Nanobody variants against archaeal ribosomal protein uL24

The nanobody covered a surface of archaeal large ribosomal subunit protein uL24 made mostly of strands, with adjoining loop residues and a stretch of helix. Methionine, isoleucine and threonine side chains lay there alongside several lysines and aspartates. All structures and binding outcomes here were computed by prediction, and none was measured in an assay.

Target: MPFTTSIQPRRQRLSLYTAPLHLRHKLFNAKLSPDLQKKLGVKRLPVRRGDTVMIMRGDFKGVTGKVVKVDLKKVRIYVEGATRTNSKGQTVYYPIHPSKVMIIDIDTSDKIRQKIIQRRKKE

Starting binder: QWQLVESGGGLVQAGGSLRLSCTASGFTGIIYVEGWYRQTAGNEREWVAFINIKGGTTYADSVKGRFTISRDNAKNTVYLQMNSLKPEDTAVYYCAALAEGSPELSWGQGTPVTVSS

Predicted complex (target, then binder):
Amino acid sequence: MPFTTSIQPRRQRLSLYTAPLHLRHKLFNAKLSPDLQKKLGVKRLPVRRGDTVMIMRGDFKGVTGKVVKVDLKKVRIYVEGATRTNSKGQTVYYPIHPSKVMIIDIDTSDKIRQKIIQRRKKE
Amino acid sequence: QWQLVESGGGLVQAGGSLRLSCTASGFTGIIYVEGWYRQTAGNEREWVAFINIKGGTTYADSVKGRFTISRDNAKNTVYLQMNSLKPEDTAVYYCAALAEGSPELSWGQGTPVTVSS
Repeated sequence: MPFTTSIQPRRQRLSLYTAPLHLRHKLFNAKLSPDLQKKLGVKRLPVRRGDTVMIMRGDFKGVTGKVVKVDLKKVRIYVEGATRTNSKGQTVYYPIHPSKVMIIDIDTSDKIRQKIIQRRKKE
Repeated sequence: QWQLVESGGGLVQAGGSLRLSCTASGFTGIIYVEGWYRQTAGNEREWVAFINIKGGTTYADSVKGRFTISRDNAKNTVYLQMNSLKPEDTAVYYCAALAEGSPELSWGQGTPVTVSS
């Protein structure tokens, strides 16, 4: 059974991982808190750096903080207060999947984001 | 049945201070996060602050630097210290919590705060 010779390098030229930006952003959709849903008229938005989220499931349930980083390749976000200690004793962010969080606050001053919100209203 | 009980609301002059309290009365489980929302007349509720089970705090930008959330585990009580109050802080303040056994935030009945100019 061939297996190791069929493994393709997944390194520098990973065209499978360069999906169009709008498709990658769909993977980051997260539920808005009920108050925010009523305020904005939409149920979900893609999580961005700078959003405030509450982790709703997993080992970090209840942790609330700003999103400090978004990893589009791995489909993970990194949240203030969601950290672990690695084997070297260093504190590092624990990667969180967007499906496990609820957005509780966003910056609405971004005009591009405002347009996204308007397009999603009543969809 | 348990409930969130707020206290400490009232009338205060602009520039003044007020401390709100919220106690989880009758609850024996884990509360993962507690905090405050507020609602001005004619508007939807807006988030103010949260404190999580590990003591981490998070604030809305509009109150950062003026409001401080804290918890006294011995009293099972969360406080919101509101300093440098402005008339736009006038609202009904609601305690909210994400508790064990509930998939959604639980809410108190609210305590009114009026900041006069």

Numbering runs sequentially along each chain and follows no antibody scheme. The starting binder used all three variable loops (CDR1, CDR2 and CDR3) and its framework, where Y37 rested on target D35, E44 on target K38 and K39, and W47 on target T52, I104 and D105. Every substitution was in the binder, and each mutant was compared with the parent sequence, meaning the best design up to that point.

Mutant 1 combined Y32L in CDR1 with T58S in CDR2. Y32 had lain against target K61, while T58 had touched target T64 and hydrogen bonded to its backbone. After these substitutions, the binder showed a loss in predicted affinity relative to the parent sequence. It could not be placed reliably on the target. Losing either the aromatic ring or the threonine methyl group may have cost packing.

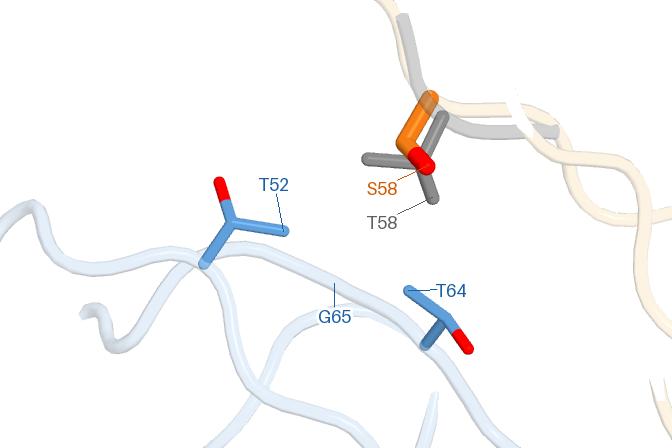
T58S is shown near target T52, T64 and G65, with the old side chain gray, the new one orange and target residues blue. These views use one predicted model apiece and draw its polar contacts as dashes; the text counts only contacts that most of the models share.

Mutant 2 paired T58S with N52F, also in CDR2, where N52 had grazed target G62, V63 and T64. With this pair, binding was expected to decrease sharply. No dependable binding geometry emerged. A phenyl ring may have been too bulky beside the target strand, although its effect could not be separated from that of T58S.

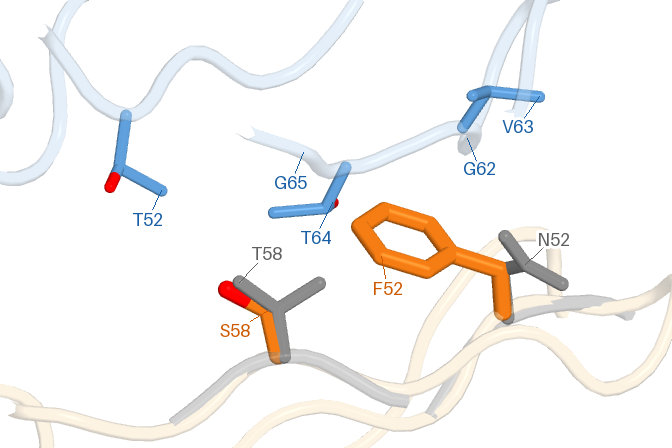
N52F and T58S are overlaid on the parent's pose beside target T52, G62, V63, T64 and G65.

Mutant 3 carried E34M in CDR1 and T58L. E34 had made no steady target contact, whereas T58 had bonded to the backbone of target T64. Judged against the parent sequence, the modelled hold was firmer, and this mutant became the parent. L58 touched target T64 without the hydrogen bond, and M34 found no steady partner. Binder E104 gained a salt bridge to target K31, while binder D61 lost its bridge to target K66 and binder W47 left target T52. The interface apparently shifted, but neither substitution could be credited alone.

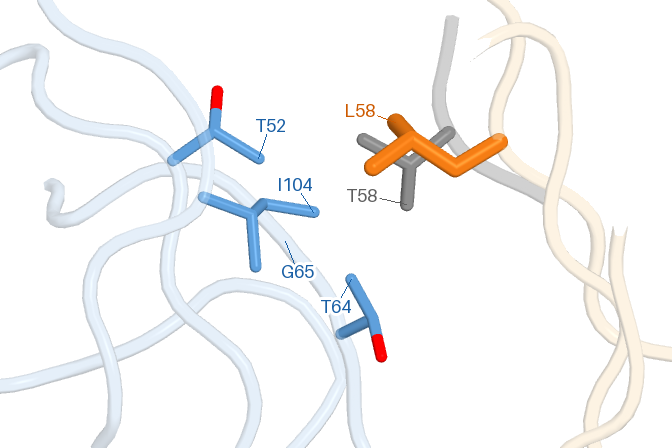
T58L is shown with target T52, T64, G65 and I104.

Mutant 4 made the substitution L98Q in CDR3, where the leucine had nestled against target M54, M56 and K61. When it was introduced, predicted binding was greatly weakened. The complex had no trustworthy arrangement. Methionines and the hydrocarbon stem of lysine form a greasy surface, which probably could not repay the cost of stripping water from an amide.

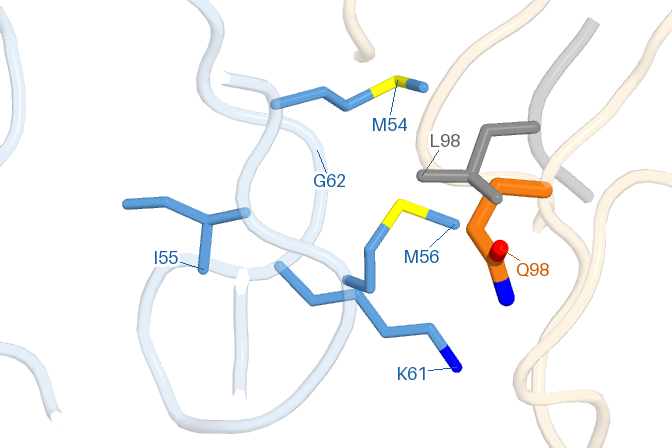
L98Q is shown with target M54, I55, M56, K61 and G62.

Mutant 5 carried A99Q in CDR3, at an alanine whose backbone had hydrogen bonded to target K61. After this substitution, the binder lost computed affinity. Q99 only brushed that lysine, suggesting that the longer side chain disturbed the backbone position needed for the bond.

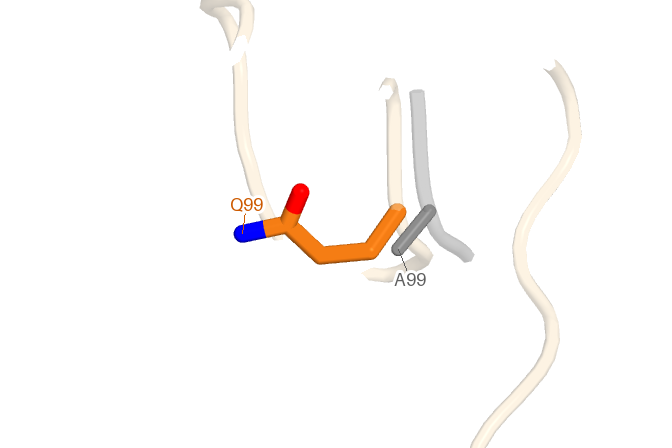
The binder's A99Q substitution is shown in close-up.

Mutant 6 introduced V33I in CDR1, where valine had sat against target M54 and G62. Binding was expected to fall far below that of the parent sequence. The binder's placement became uncertain. Isoleucine is only one methylene larger, so space against the target glycine was probably tight.

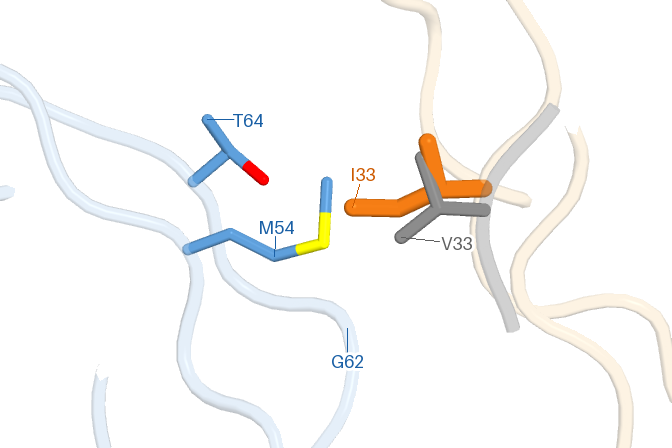
V33I is shown with target M54, G62 and T64.

Mutant 7 combined L58I and L98R. L58 had contacted target T64, and L98 target M54, M56 and K61. The predicted hold on the target was far looser. No reliable pose was found. A positive charge between methionines and a lysine was a plausible cause, consistent with L98Q, though L58I may have contributed.

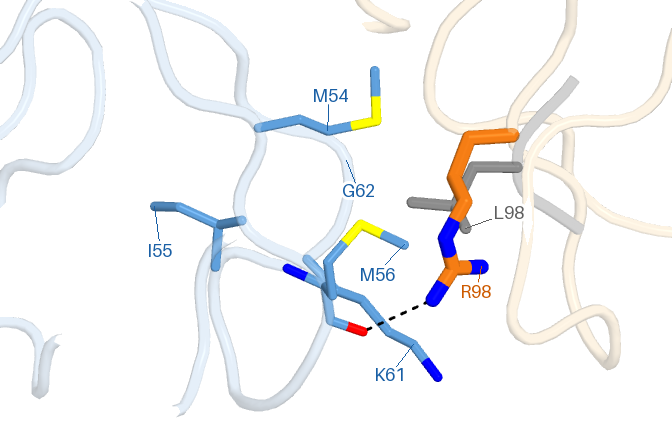
L98R is shown with target M54, I55, M56, K61 and G62.

Mutant 8 joined F50Y in CDR2 to P103Y in CDR3. F50 had covered target M54 and I104, and P103 had scarcely reached target M56. When both tyrosines were introduced, modelled binding was weakened. Y50 kept the same partners and Y103 leaned on target R57, so the contacts did not explain the loss.

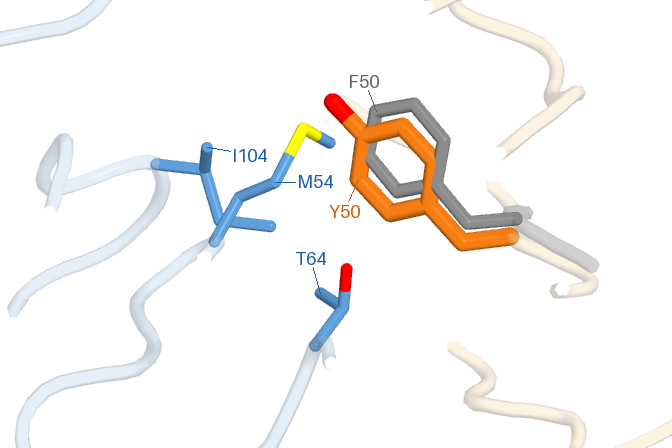
F50Y is shown with target M54, T64 and I104.

Mutant 9 carried P103A and L105Y in CDR3. P103 had skimmed target M56, while L105 had pressed against target M54 and M102. After these substitutions, the binder showed a large loss in predicted affinity. Its position on the target was unresolved. The larger, more polar tyrosine may have fitted the methionines poorly, but removing proline could also have loosened the loop.

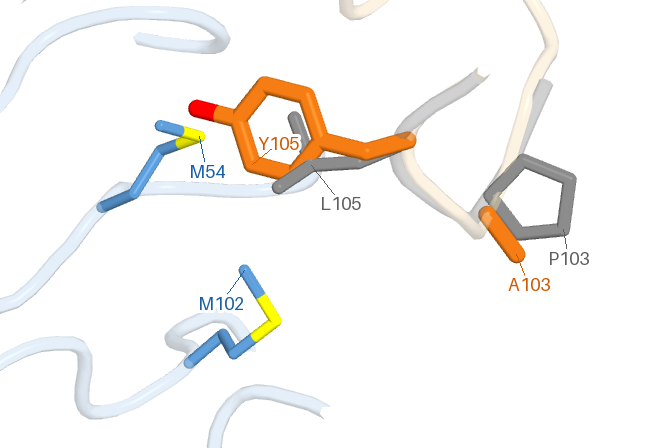
L105Y and P103A are overlaid on the parent's pose beside target M54 and M102.

Mutant 10 introduced N52D, at a residue in glancing contact with target G62. Binding was expected to decrease relative to the parent sequence. D52 made the same faint contact, which left the result unexplained.

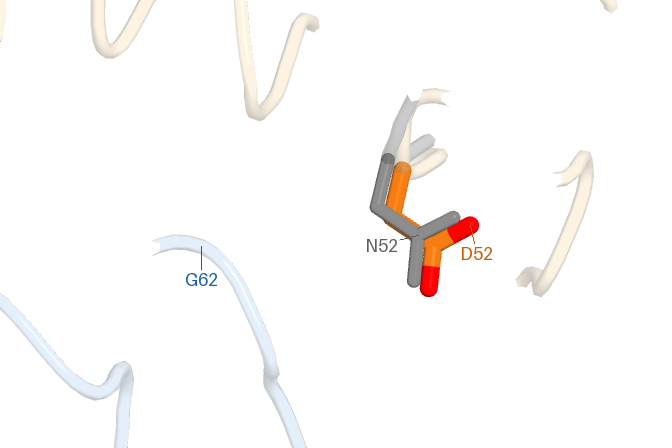
N52D is shown with target G62.

Mutant 11 combined E100R and E104S in CDR3. E100 had just reached target K61, and E104 had formed the salt bridge with target K31. Judged against the parent sequence, the computed hold was much looser. No bound arrangement could be trusted. Removing two acids and adding an arginine made the loop more positive, which likely suited the nearby target lysines badly.

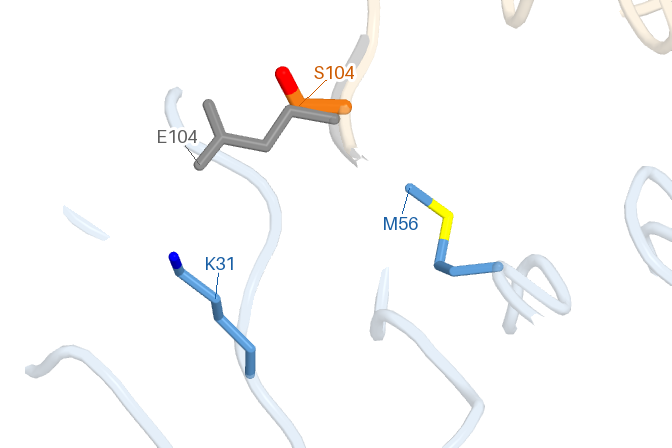
E104S is shown with target K31 and M56.

Mutant 12 carried P103D, replacing the proline that had lightly touched target M56. When it was introduced, predicted binding improved, and the substitution was carried forward. D103 grazed target M56 and K61, and the bridge from binder E104 to target K31 disappeared. Extra negative charge near the lysines or a change in loop shape may have helped, although no firm new contact accounted for the gain.

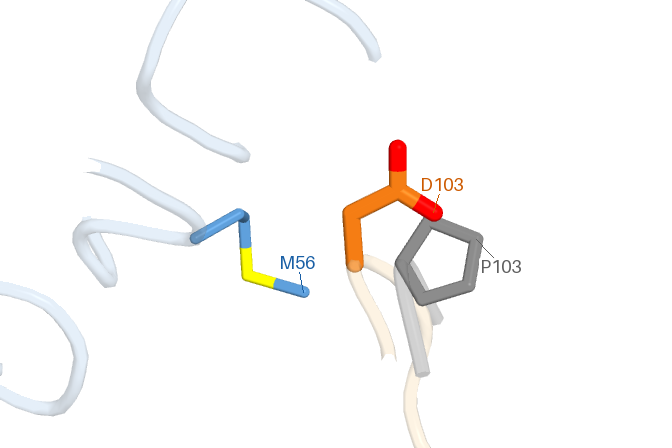
P103D is shown with target M56.

Mutant 13 paired V33N with L58T. V33 had rested on target M54 and G62, while L58 by now only brushed target T52, T64 and I104. After these substitutions, the binder gained predicted affinity and became the parent sequence. N33 kept the valine's contacts and added hydrogen bonds to target T64 and the backbone of target G62. T58 again touched target T64 and bonded to its backbone. Elsewhere, binder W47 regained target T52 and binder F50 reached target T64, although binder A99 lost its bond to target K61 and binder K64 approached the like charge of target K66. A closer fit along the strand probably outweighed these costs, with the share of each substitution unknown.

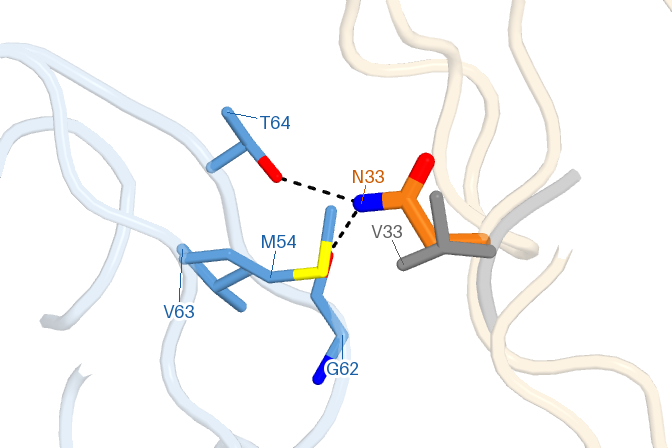
V33N is shown with target M54, G62, V63 and T64.

Mutant 14 combined A99G and E104Q, at residues that had marginal contact with target K61 and M56, respectively. With this pair, binding was expected to decrease. The contacts were unchanged and offered no explanation, though a more flexible or less negative CDR3 was a possible cause.

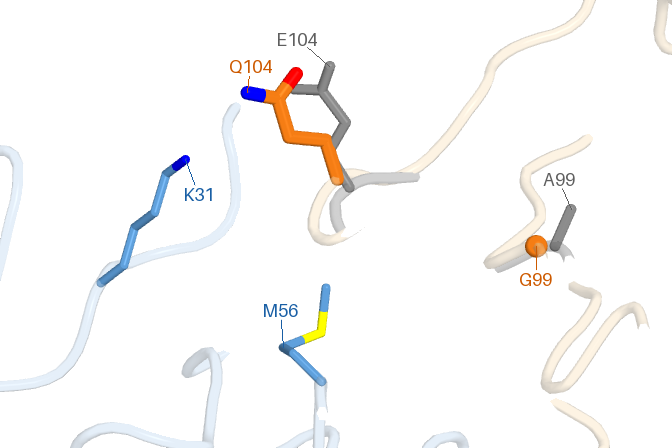
E104Q and A99G are shown with target K31 and M56.

Mutant 15 introduced N33A. The asparagine had lain against target M54 and G62 and hydrogen bonded to target G62 and T64. Judged against the parent sequence, the modelled hold was firmer, and A33 was kept. Alanine retained only the contact with target G62. Together with V33I, this suggested a cramped site where small size mattered more than hydrogen bonds, which often merely replace bonds to water.

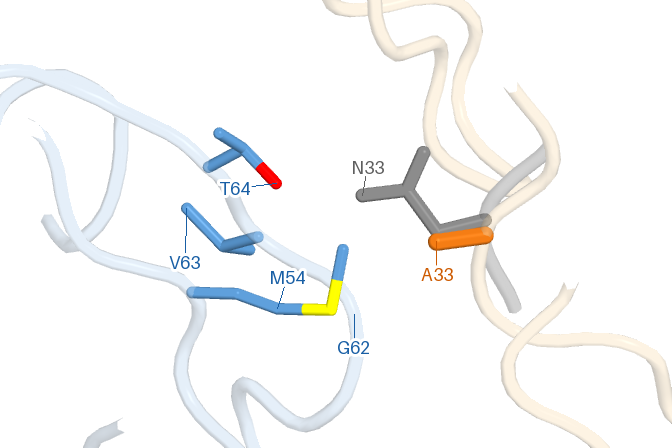
N33A is shown with target M54, G62, V63 and T64.

Mutant 16 carried N52D and T57P in CDR2. N52 had skimmed target G62 and V63, and T57 had lacked a steady target partner. When both were introduced, predicted binding was essentially unchanged, and the parent sequence stayed. D52 settled against target V63 with no evident benefit, while P57 made no lasting contact.

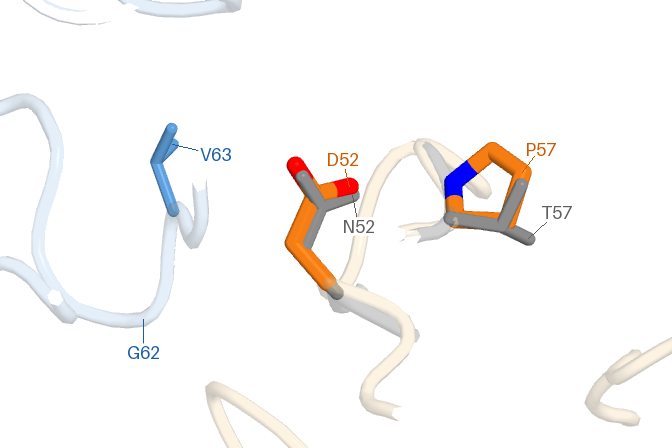
N52D and T57P are shown with target G62 and V63.

Mutant 17 carried N52D alone, at the same light contact with target G62 and V63. After this substitution, the binder showed parity in computed affinity with the parent sequence, which was retained. D52 touched those residues just as faintly. Since the same substitution had been unfavorable in mutant 10, its cost seemed to depend on the surrounding sequence.

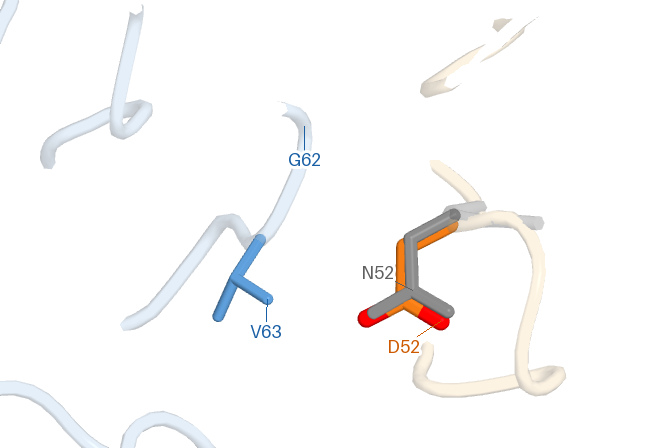
N52D is shown with target G62 and V63.

Mutant 18 introduced A99Q into a parent whose A99 only grazed target K61. Binding was expected to stay level, and the substitution was not kept. Q99 made the same slight contact. Unlike in mutant 5, there was no backbone hydrogen bond at this position to lose, which may explain the tolerance.

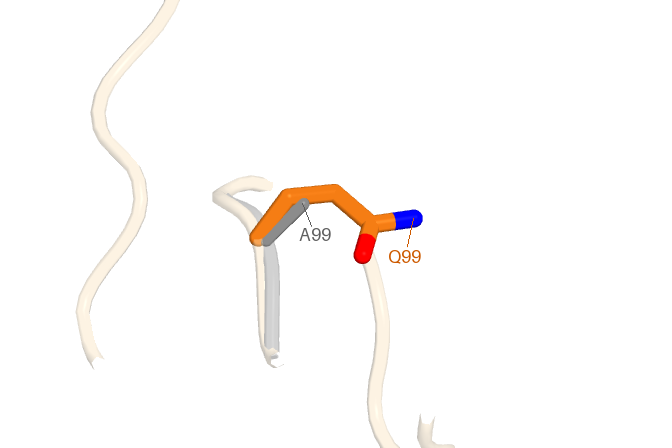
A99Q is shown in close-up on the binder.

The best design overall was mutant 15, which differed from the start by V33A, E34M and P103D, position 58 having returned to threonine. It was predicted to bind far better than the start, and its confidently modelled interface included a backbone hydrogen bond from binder S102 to target K61.

Final binder: QWQLVESGGGLVQAGGSLRLSCTASGFTGIIYAMGWYRQTAGNEREWVAFINIKGGTTYADSVKGRFTISRDNAKNTVYLQMNSLKPEDTAVYYCAALAEGSDELSWGQGTPVTVSS

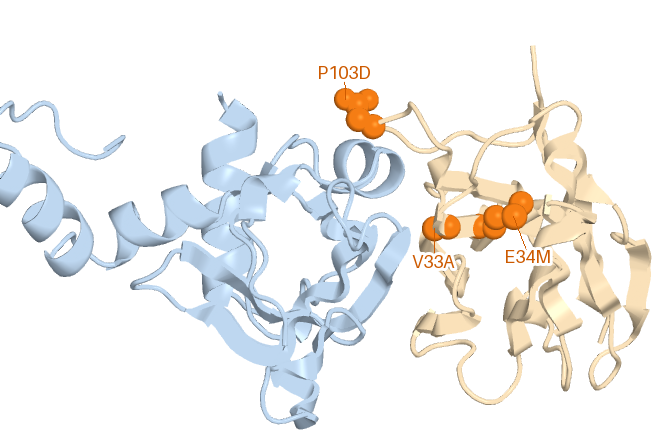
The final complex is shown with the target pale blue, the binder pale orange and the side chains that differ from the start as orange spheres.

In sum, the predictions favored a binder that covered target M54, M56, M102 and I104 with the hydrophobic side chains of W47, F50, L98 and L105, supported by Y32 on target K61 and by Y37 and E44 on the target helix. They favored a small residue at binder position 33, opposite target G62, and an acidic CDR3, including D103, near the target lysines. Threonine at binder position 58 supplied both packing and a hydrogen bond to the target backbone, although neither it nor M34 was tested alone. The clearest things to avoid in the binder were a polar side chain at 98 and added bulk at 33. On the less certain evidence of paired substitutions, the predictions also disfavored aromatic rings at 52 or 105 and a more positive CDR3.